# Antibody variants against a PemK-like protein

The target is a PemK-like protein from Alphaproteobacteria.

Target sequence: MAIREHPAQGTILVCDFDSSFKVPEMVKSRCVVVLSPKISGRPGLCTVVCLSTTDPDPVMSYHCRLDIDPPLPKPWMSSGVWVKGDMLYTVGFHRLNLLRLGKDRVGKRLYRWDTLAADQMQEVNACVLNGLGLGRLTRHL

Starting Fv, with its heavy chain (HC) and light chain (LC) each numbered sequentially: VH: QVQLVQSGAEVKKPGASVKVSCKASGYTKKLKVYHWVRQAPGQGLEWMGYIEANDGYAKYNEKFKGKATMTSDTSASTAYMELSSLRSDDTAVYYCARTLLVFLDMQYWGQGTTVTVSS VL: DIVMTQSPSTLSASVGDRVTITCKASQSVNYYLAWYQQKPGKAPKLLISDADYLESGVPSRFSGSGSGTEFTLTISSLQPDDFATYFCQQYNSLPLTFGQGTKLEIK

A model of the two together, with the target as the first chain:
């Protein structure tokens, strides 16, 4: 279900990189982390950074590895994921969906609402800053 | 105050193995990563790899894959590096260093552990 | 792998001299470059991070400059305590790599 309001920074979502995106851009549906706060006067847009379950080769300063708890659900099914700090996107809410976690004991659909921990967000911010060539700012995080 | 204290010097014969320890003390919660760095006698510094303290995820310099094995013990605040099938050219000082992130300057260093391999 | 090449390999100088050590990277490391000082029997000590940021407690006679592929460490007025080996190190990509070192000898 597409989001209707800007989620908190550090929320994990699913982004639909449909046929409008082409390699080497991100394609397909991917997990992302919300980077931007809600910005007054900018409705319907969110800046996100892509996650990947594939080890980068080589590992660059703009990559960081997170331990996600609880693990990402199907189809990703992984607790260890890489943030690709060089792959930032500002997309409309229509591309961003809540991450489904399954159903509770009475069949109600569950979604992930929690954010990454503060220290995990510091790592995300550092690798994004490195991806932007702003790595000098990481000592201030 | 962060301190890294390494295990003592080792003398080994070729073919043996050695396990070097690096015990961290002080406020280390922000320091997620241990690095291992080698310095052969009269030589420069070589990065061997890193290990994440909390979950033991490790990445090795390709040169040392199969030679070095890094592990960590979160409850003891200690990282380990084991060198297998020792040869005379493994004679070196082995340092541990800690950083918050993999891609940062190394501010905190252990005192070094001398490993001597001789017949 | 990014190869870091220092020059000179050995430098002899007198107390009070201005000395410059250079470090060249085989490909751009942006400004992800540190300088370390190492004295015999001791662990390396961080002097400069991010190419030009002087670490706390390091004397102001030390300075760094450069970006991309060329970097310099400068000691403006050499002191007896500065006898040591100096290493540059890139942290832009894995594997992390060090220069081969520059031994600074006081005449």
């Amino acid at each position: 279900m597409a989001i209707r309001e800007h989620p908190a920074q550090g929320t994990i979502l699913v982004c639909d990189f449909d046929s409008s995106f082409k390699v080497p851009e991100m394609v397909k549906s991917r997990c992302v982390v919300v980077l931007s706060p809600k910005i007054s006067g900018r409705p319907g847009l969110c800046t996100v950074v892509c996650l990947s379950t594939t080890d980068p080769d080589p590992v660059m300063s703009y990559h960081c590895r997170l331990d996600i708890d609880p693990p990402l659900p199907k189809p990703w099914m992984s607790s260890g994921v890489w943030v690709k700090g060089d792959m930032l996107y500002t997309v409309g809410f229509h591309r961003l969906n809540l991450l489904r976690l399954g159903k509770d004991r009475v069949g109600k659909r569950l979604y992930r609402w929690d954010t990454l921990a503060a220290d995990q967000m510091q790592e995300v911010n550092a690798c994004v800053l490195n991806g932007l060539g702003l790595g000098r700012l990481t000592r201030h995080l | 105050q962060v301190q890294l204290v390494q295990s003592g010097a080792e003398v080994k014969k070729p073919g043996a193995s050695v396990k070097v320890s690096c015990k961290a003390s002080g406020y280390t919660k922000k320091l997620k990563v241990y690095h291992w760095v080698r310095q052969a006698p009269g030589q420069g510094l070589e990065w061997m790899g890193y290990i994440e303290a909390n979950d033991g995820y490790a990445k090795y310099n390709e040169k040392f894959k199969g030679k070095a094995t890094m592990t960590s013990d979160t409850s003891a605040s200690t990282a380990y590096m084991e060198l297998s099938s020792l040869r005379s050219d493994d004679t070196a000082v082995y340092y541990c260093a800690r950083t918050l992130l993999v891609f940062l300057d190394m501010q905190y260093w252990g005192q070094g552990t001398t490993v001597t391999v001789s017949s | 792998d990014i190869v870091m090449t220092q020059s000179p390999s050995t430098l002899s100088a007198s107390v009070g001299d201005r000395v410059t050590i250079t470090c060249k990277a085989s490909q751009s490391v942006n400004y992800y470059l540190a300088w370390y000082q190492q004295k015999p029997g001791k662990a390396p000590k961080l002097l400069i991070s991010d190419a030009d940021y002087l670490e706390s407690g390091v004397p102001s006679r030390f300075s760094g400059s450069g970006s991309g592929t060329e970097f310099t460490l400068t000691i403006s007025s050499l002191q007896p305590d500065d006898f040591a080996t100096y290493f540059c190190q890139q942290y832009n990509s894995l594997p992390l790599t060090f220069g081969q070192g520059t031994k600074l000898e006081i005449k």

All structures and binding outcomes here are computed predictions, not measurements.

## 1. LC Asp50 to Glu and LC Asp52 to Gln

In the starting parent, LC Asp50 forms a salt bridge with target Arg139, and LC Asp52 with target Arg136. Predicted affinity decreases when they become Glu and Gln, so the parent is kept. The mutant cannot be placed reliably on the target, leaving its contacts unknown. Lengthening one acid and neutralizing the other may spoil the match to these arginines.

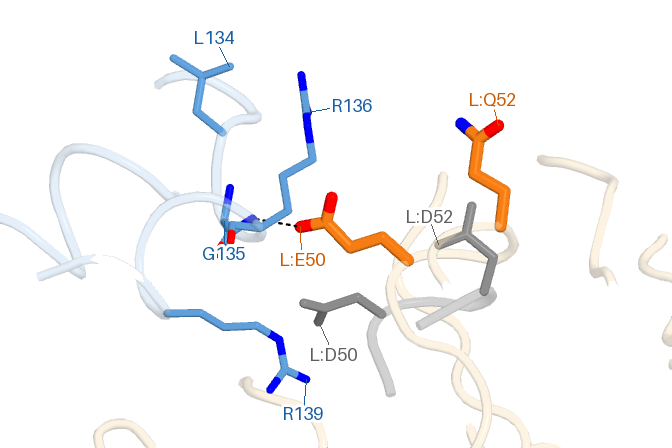
LC Asp50 to Glu and LC Asp52 to Gln, with old side chains gray, new ones orange and target residues, including Arg136 and Arg139, blue. Each close-up shows one of several predicted models, with close polar atoms joined by dashes; the text counts only contacts that most of the models share.

## 2. HC Leu104 to Ile

HC Leu104, in CDR-H3, only grazes target Thr138. Its isomer Ile leaves the modelled interaction about as strong and is not adopted. Ile104 makes no lasting target contact, which suggests a peripheral position.

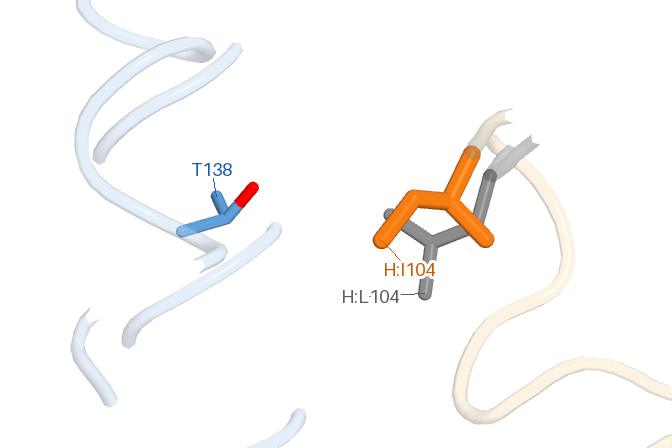
HC Leu104 to Ile beside target Thr138.

## 3. HC Leu101 to Arg

HC Leu101, also in CDR-H3, rests against Glu123 on a target helix. With Arg here, predicted affinity increases greatly, and this mutant becomes the parent.

Arg101 still lies against Glu123, now forms a salt bridge with it, and reaches target Ala126. Elsewhere, HC Lys32 pairs with target Asp119, and LC Asn92 gains a hydrogen bond to target Ser61. Arginine probably suits this acidic helix because its long stem preserves packing while its tip supplies a complementary charge.

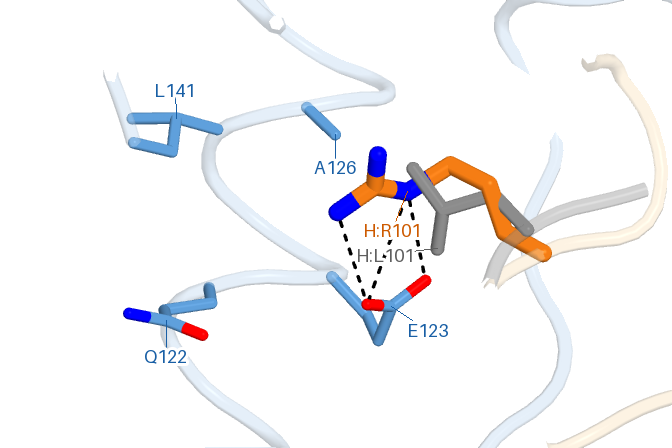
HC Leu101 to Arg with target Gln122, Glu123, Ala126 and Leu141.

## 4. LC Tyr31 to Trp

LC Tyr31, in CDR-L1, lies against target Arg136. Enlarging it to Trp makes little difference to predicted affinity, and the parent stays. Trp31 covers the same arginine, while HC Lys32 loses its bridge to target Asp119. Either aromatic ring appears adequate.

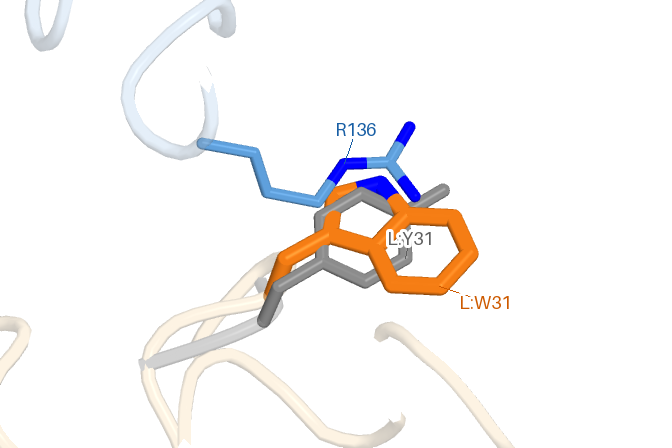
LC Tyr31 to Trp beside target Arg136.

## 5. HC Asp55 to Asn and LC Ser93 to Ala

HC Asp55, in CDR-H2, pairs with target Arg65 but sits near the like charge of target Asp67. LC Ser93, in CDR-L3, touches target Met60. The modelled interaction gets stronger with Asn and Ala, and both are carried forward.

Asn55 gives up the salt bridge and hydrogen-bonds to Asp67, while Ala93 keeps the Met60 contact. Relief of repulsion is a plausible cause, although HC Glu52 now lies near Asp67 and neither substitution is tested alone.

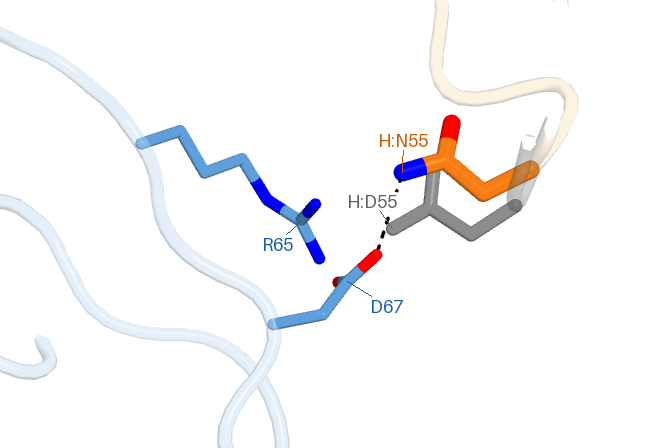
HC Asp55 to Asn with target Arg65 and Asp67.

## 6. LC Tyr53 to Gln

LC Tyr53, in CDR-L2, leans on target Arg139. Predicted affinity holds about level with Gln, and the parent is retained.

Gln53 has no steady partner, and HC Glu52 and HC Lys59 lose their bridges to target Arg65 and Asp55. However, HC Asp105 now pairs with target Arg139, and HC Lys32 with target Glu123. These gains may offset the losses.

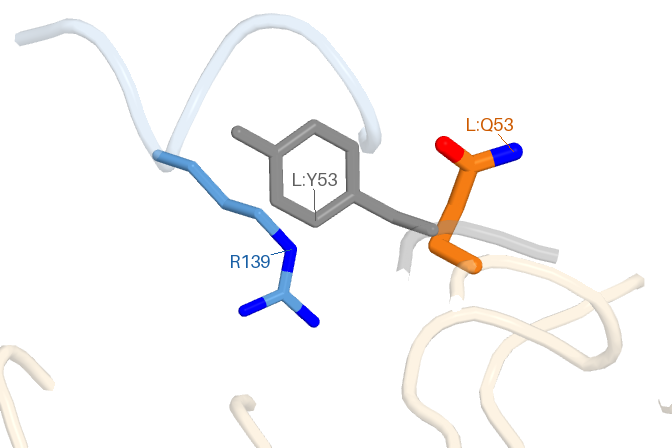
LC Tyr53 to Gln beside target Arg139.

## 7. HC Tyr57 to Leu and LC Asp50 to Thr

HC Tyr57, in CDR-H2, lies across Arg65 and Trp82 on the target's strands. LC Asp50 touches target Arg136 and pairs with Arg139. With Leu and Thr in their places, the modelled interaction gets weaker, and neither is kept.

Leu57 holds Arg65 but loses Trp82, and the bridge from HC Glu52 to Arg65 disappears. Thr50 stays against Arg136, adding a backbone hydrogen bond, but has no charge for Arg139. Lost aromatic packing, lost charge pairing or both could be responsible.

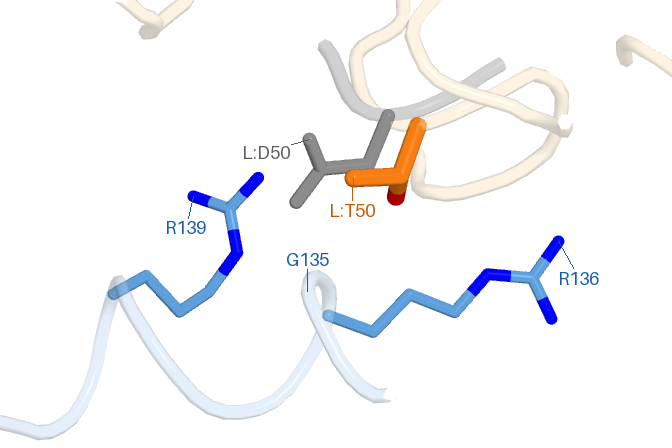
LC Asp50 to Thr with target Gly135, Arg136 and Arg139.

## 8. LC Tyr32 to Thr and LC Ala93 to Asn

LC Tyr32, in CDR-L1, hydrogen-bonds to target Asn130 and rests on it and Gly135, while LC Ala93 touches target Met60. Substituting Thr and Asn leaves predicted affinity essentially unchanged, so the parent stands.

Thr32 has no stable contact, Asn93 still meets Met60, and LC Ser49 gains a hydrogen bond to target Arg139. The tyrosine seems to contribute less than its contacts suggest, unless the other changes compensate.

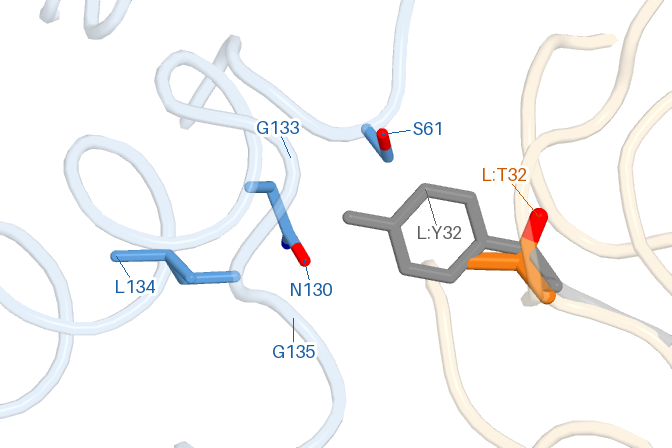
LC Tyr32 to Thr with target Ser61, Asn130 and Gly135.

## 9. HC Asn55 to Ser and LC Tyr32 to Asn

HC Asn55 hydrogen-bonds to target Asp67, and LC Tyr32 engages target Asn130 and Gly135. Predicted affinity increases with Ser and Asn, making this mutant the new parent.

Ser55 hydrogen-bonds to target Arg65 instead, and Asn32 bonds to both Ser61 and Asn130 of the target. LC Asp52 loses its bridge to target Arg136. Compact polar groups may fit these sites well, with Asn reaching partners that Thr misses, but the two substitutions' contributions cannot be separated.

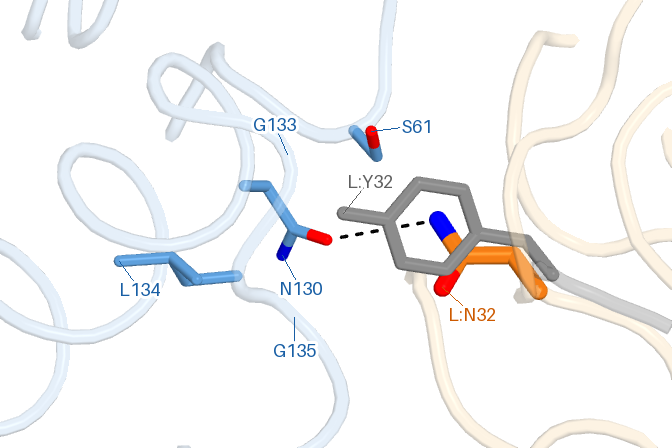
LC Tyr32 to Asn with target Ser61, Asn130 and Gly135.

## 10. HC Tyr50 to Arg and HC Tyr57 to Met

In CDR-H2, HC Tyr50 just brushes target Trp82, whereas HC Tyr57 covers target Arg65 and Trp82 and hydrogen-bonds to target Asp55. Exchanging the rings for Arg and Met weakens the modelled interaction, and the mutant is set aside.

Neither new side chain settles on the target, and the salt bridges to target Arg65 and Asp119 are lost. Flexible chains may replace flat rings poorly, and an added positive charge may be unwelcome near Arg65.

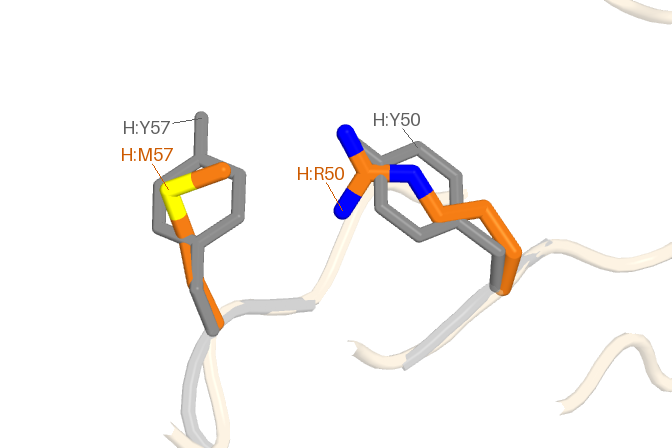
HC Tyr50 to Arg and HC Tyr57 to Met, with the parent overlaid on the mutant's pose and no target residue near enough to draw.

## 11. HC Tyr57 to Val and LC Tyr53 to Trp

HC Tyr57 contacts target Asp55, Arg65 and Trp82, and LC Tyr53 contacts target Arg139. Val and Trp give much the same predicted affinity, and the parent remains.

Val57 keeps only Arg65, but HC Lys59 now lies against Trp82, and Trp53 stays on Arg139. These contacts may compensate for the smaller residue, so a ring at HC position 57 does not appear essential.

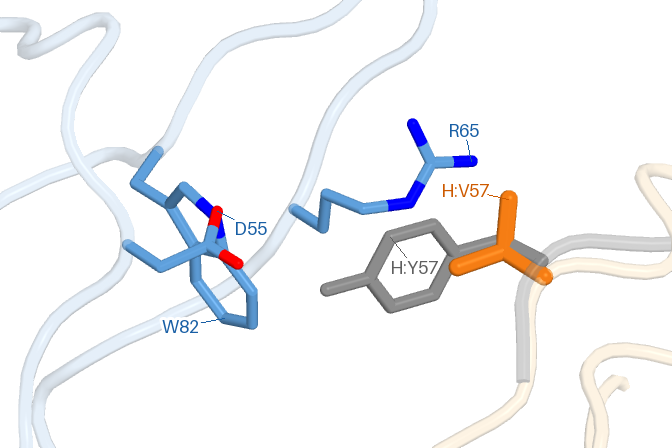
HC Tyr57 to Val with target Asp55, Arg65 and Trp82.

## 12. HC Tyr57 to Gln and LC Asp50 to Tyr

The parent sets HC Tyr57 against target Arg65 and Trp82, and LC Asp50 against target Arg136 and Arg139. With Gln and Tyr, predicted affinity decreases, and both are dropped.

Gln57 trades its packing for a hydrogen bond to target Asp67, and HC Glu52 parts from Arg65. LC Tyr50 rests on target Gly135 and Arg136 and bonds to the Gly135 backbone, but cannot form the Arg139 salt bridge. New pairings, including LC Glu55 with Arg139, apparently fail to cover the losses.

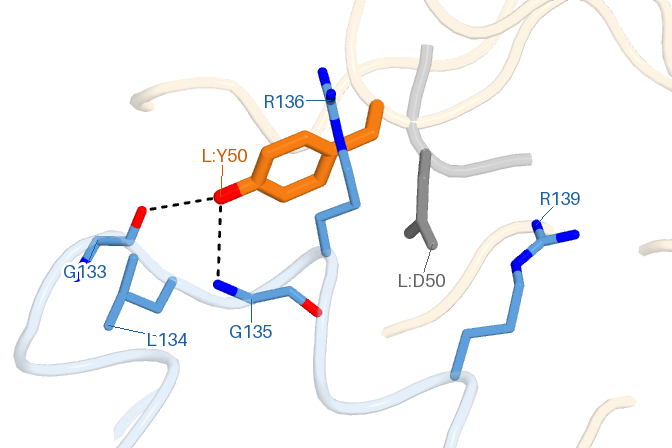
LC Asp50 to Tyr with target Gly135, Arg136 and Arg139.

## 13. HC Tyr57 to Asp and HC Arg101 to His

HC Tyr57 covers target Arg65 and Trp82, while HC Arg101 engages target Glu123 and Ala126. The modelled interaction gets weaker with Asp and His, leaving the parent in place.

Asp57 finds no steady partner, and HC Glu52 again loses Arg65. His101 leaves Glu123 and Ala126 to touch and hydrogen-bond with target Thr138. Shorter and mostly neutral, histidine probably replaces arginine poorly, though the missing tyrosine may also matter.

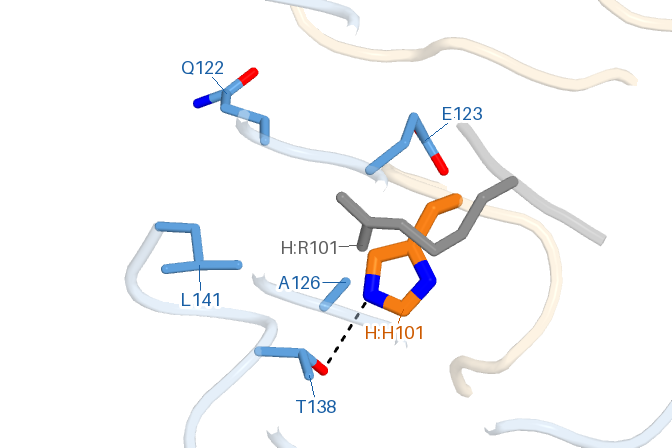
HC Arg101 to His with target Glu123, Ala126 and Thr138.

## 14. HC Lys29 to Glu and LC Asn92 to Asp

HC Lys29, in CDR-H1, has no lasting target contact. LC Asn92, in CDR-L3, hydrogen-bonds to target Ser61, partly backbone to backbone. Predicted affinity scarcely moves with Glu and Asp, and neither is adopted.

Glu29 remains unengaged and Asp92 preserves the Ser61 bonds, which may explain the tolerance. HC Arg101 loses its salt bridge to target Glu123, but HC Lys32 takes up that pairing.

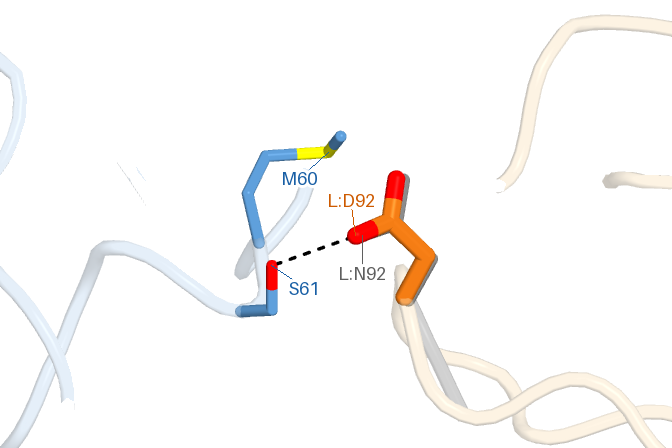
LC Asn92 to Asp with target Met60 and Ser61.

## The best design

Mutant 9 ranks best overall, with a confidently modelled interface and far higher predicted affinity than the start. Its net substitutions are HC Asp55 to Ser, HC Leu101 to Arg, LC Tyr32 to Asn and LC Ser93 to Ala.

Its sequence: VH: QVQLVQSGAEVKKPGASVKVSCKASGYTKKLKVYHWVRQAPGQGLEWMGYIEANSGYAKYNEKFKGKATMTSDTSASTAYMELSSLRSDDTAVYYCARTLRVFLDMQYWGQGTTVTVSS VL: DIVMTQSPSTLSASVGDRVTITCKASQSVNYNLAWYQQKPGKAPKLLISDADYLESGVPSRFSGSGSGTEFTLTISSLQPDDFATYFCQQYNALPLTFGQGTKLEIK

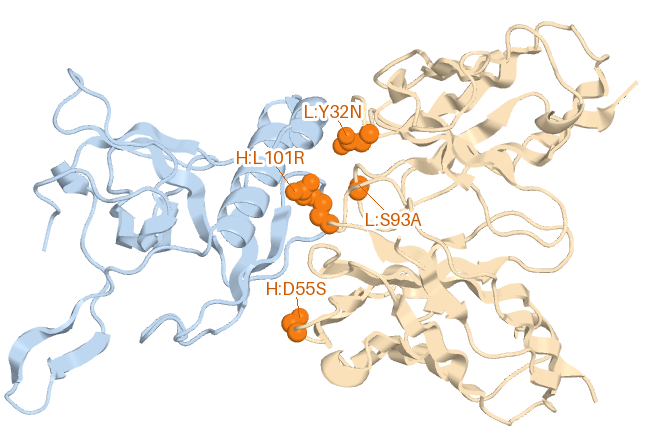
The whole final complex, with the target pale blue, the binder pale orange and side chains that differ from the start as orange spheres.

## What this target wants from a binder

Most clearly, the predictions favor a long, positive side chain at HC 101, against target Glu123 and Ala126. They also favor, through paired substitutions, compact neutral polar residues at HC 55, near target Arg65 and Asp67, and at LC 32, between target Ser61 and Asn130.

The target's Val59–Ser61 loop is held by HC Phe103 packing and by backbone bonds from LC Asn92 and LC Leu94, though the need for these contacts is untested. LC 31, 53 and 93 tolerate the alternatives tried.

The predictions favor keeping the short acid LC Asp50 opposite target Arg139, and a packing residue such as HC Tyr57 against target Arg65 and Trp82. Both inferences rest on double mutants. The changes to avoid are those that disturb LC Asp50, uncover Trp82 without compensation, or remove the positive charge at HC 101.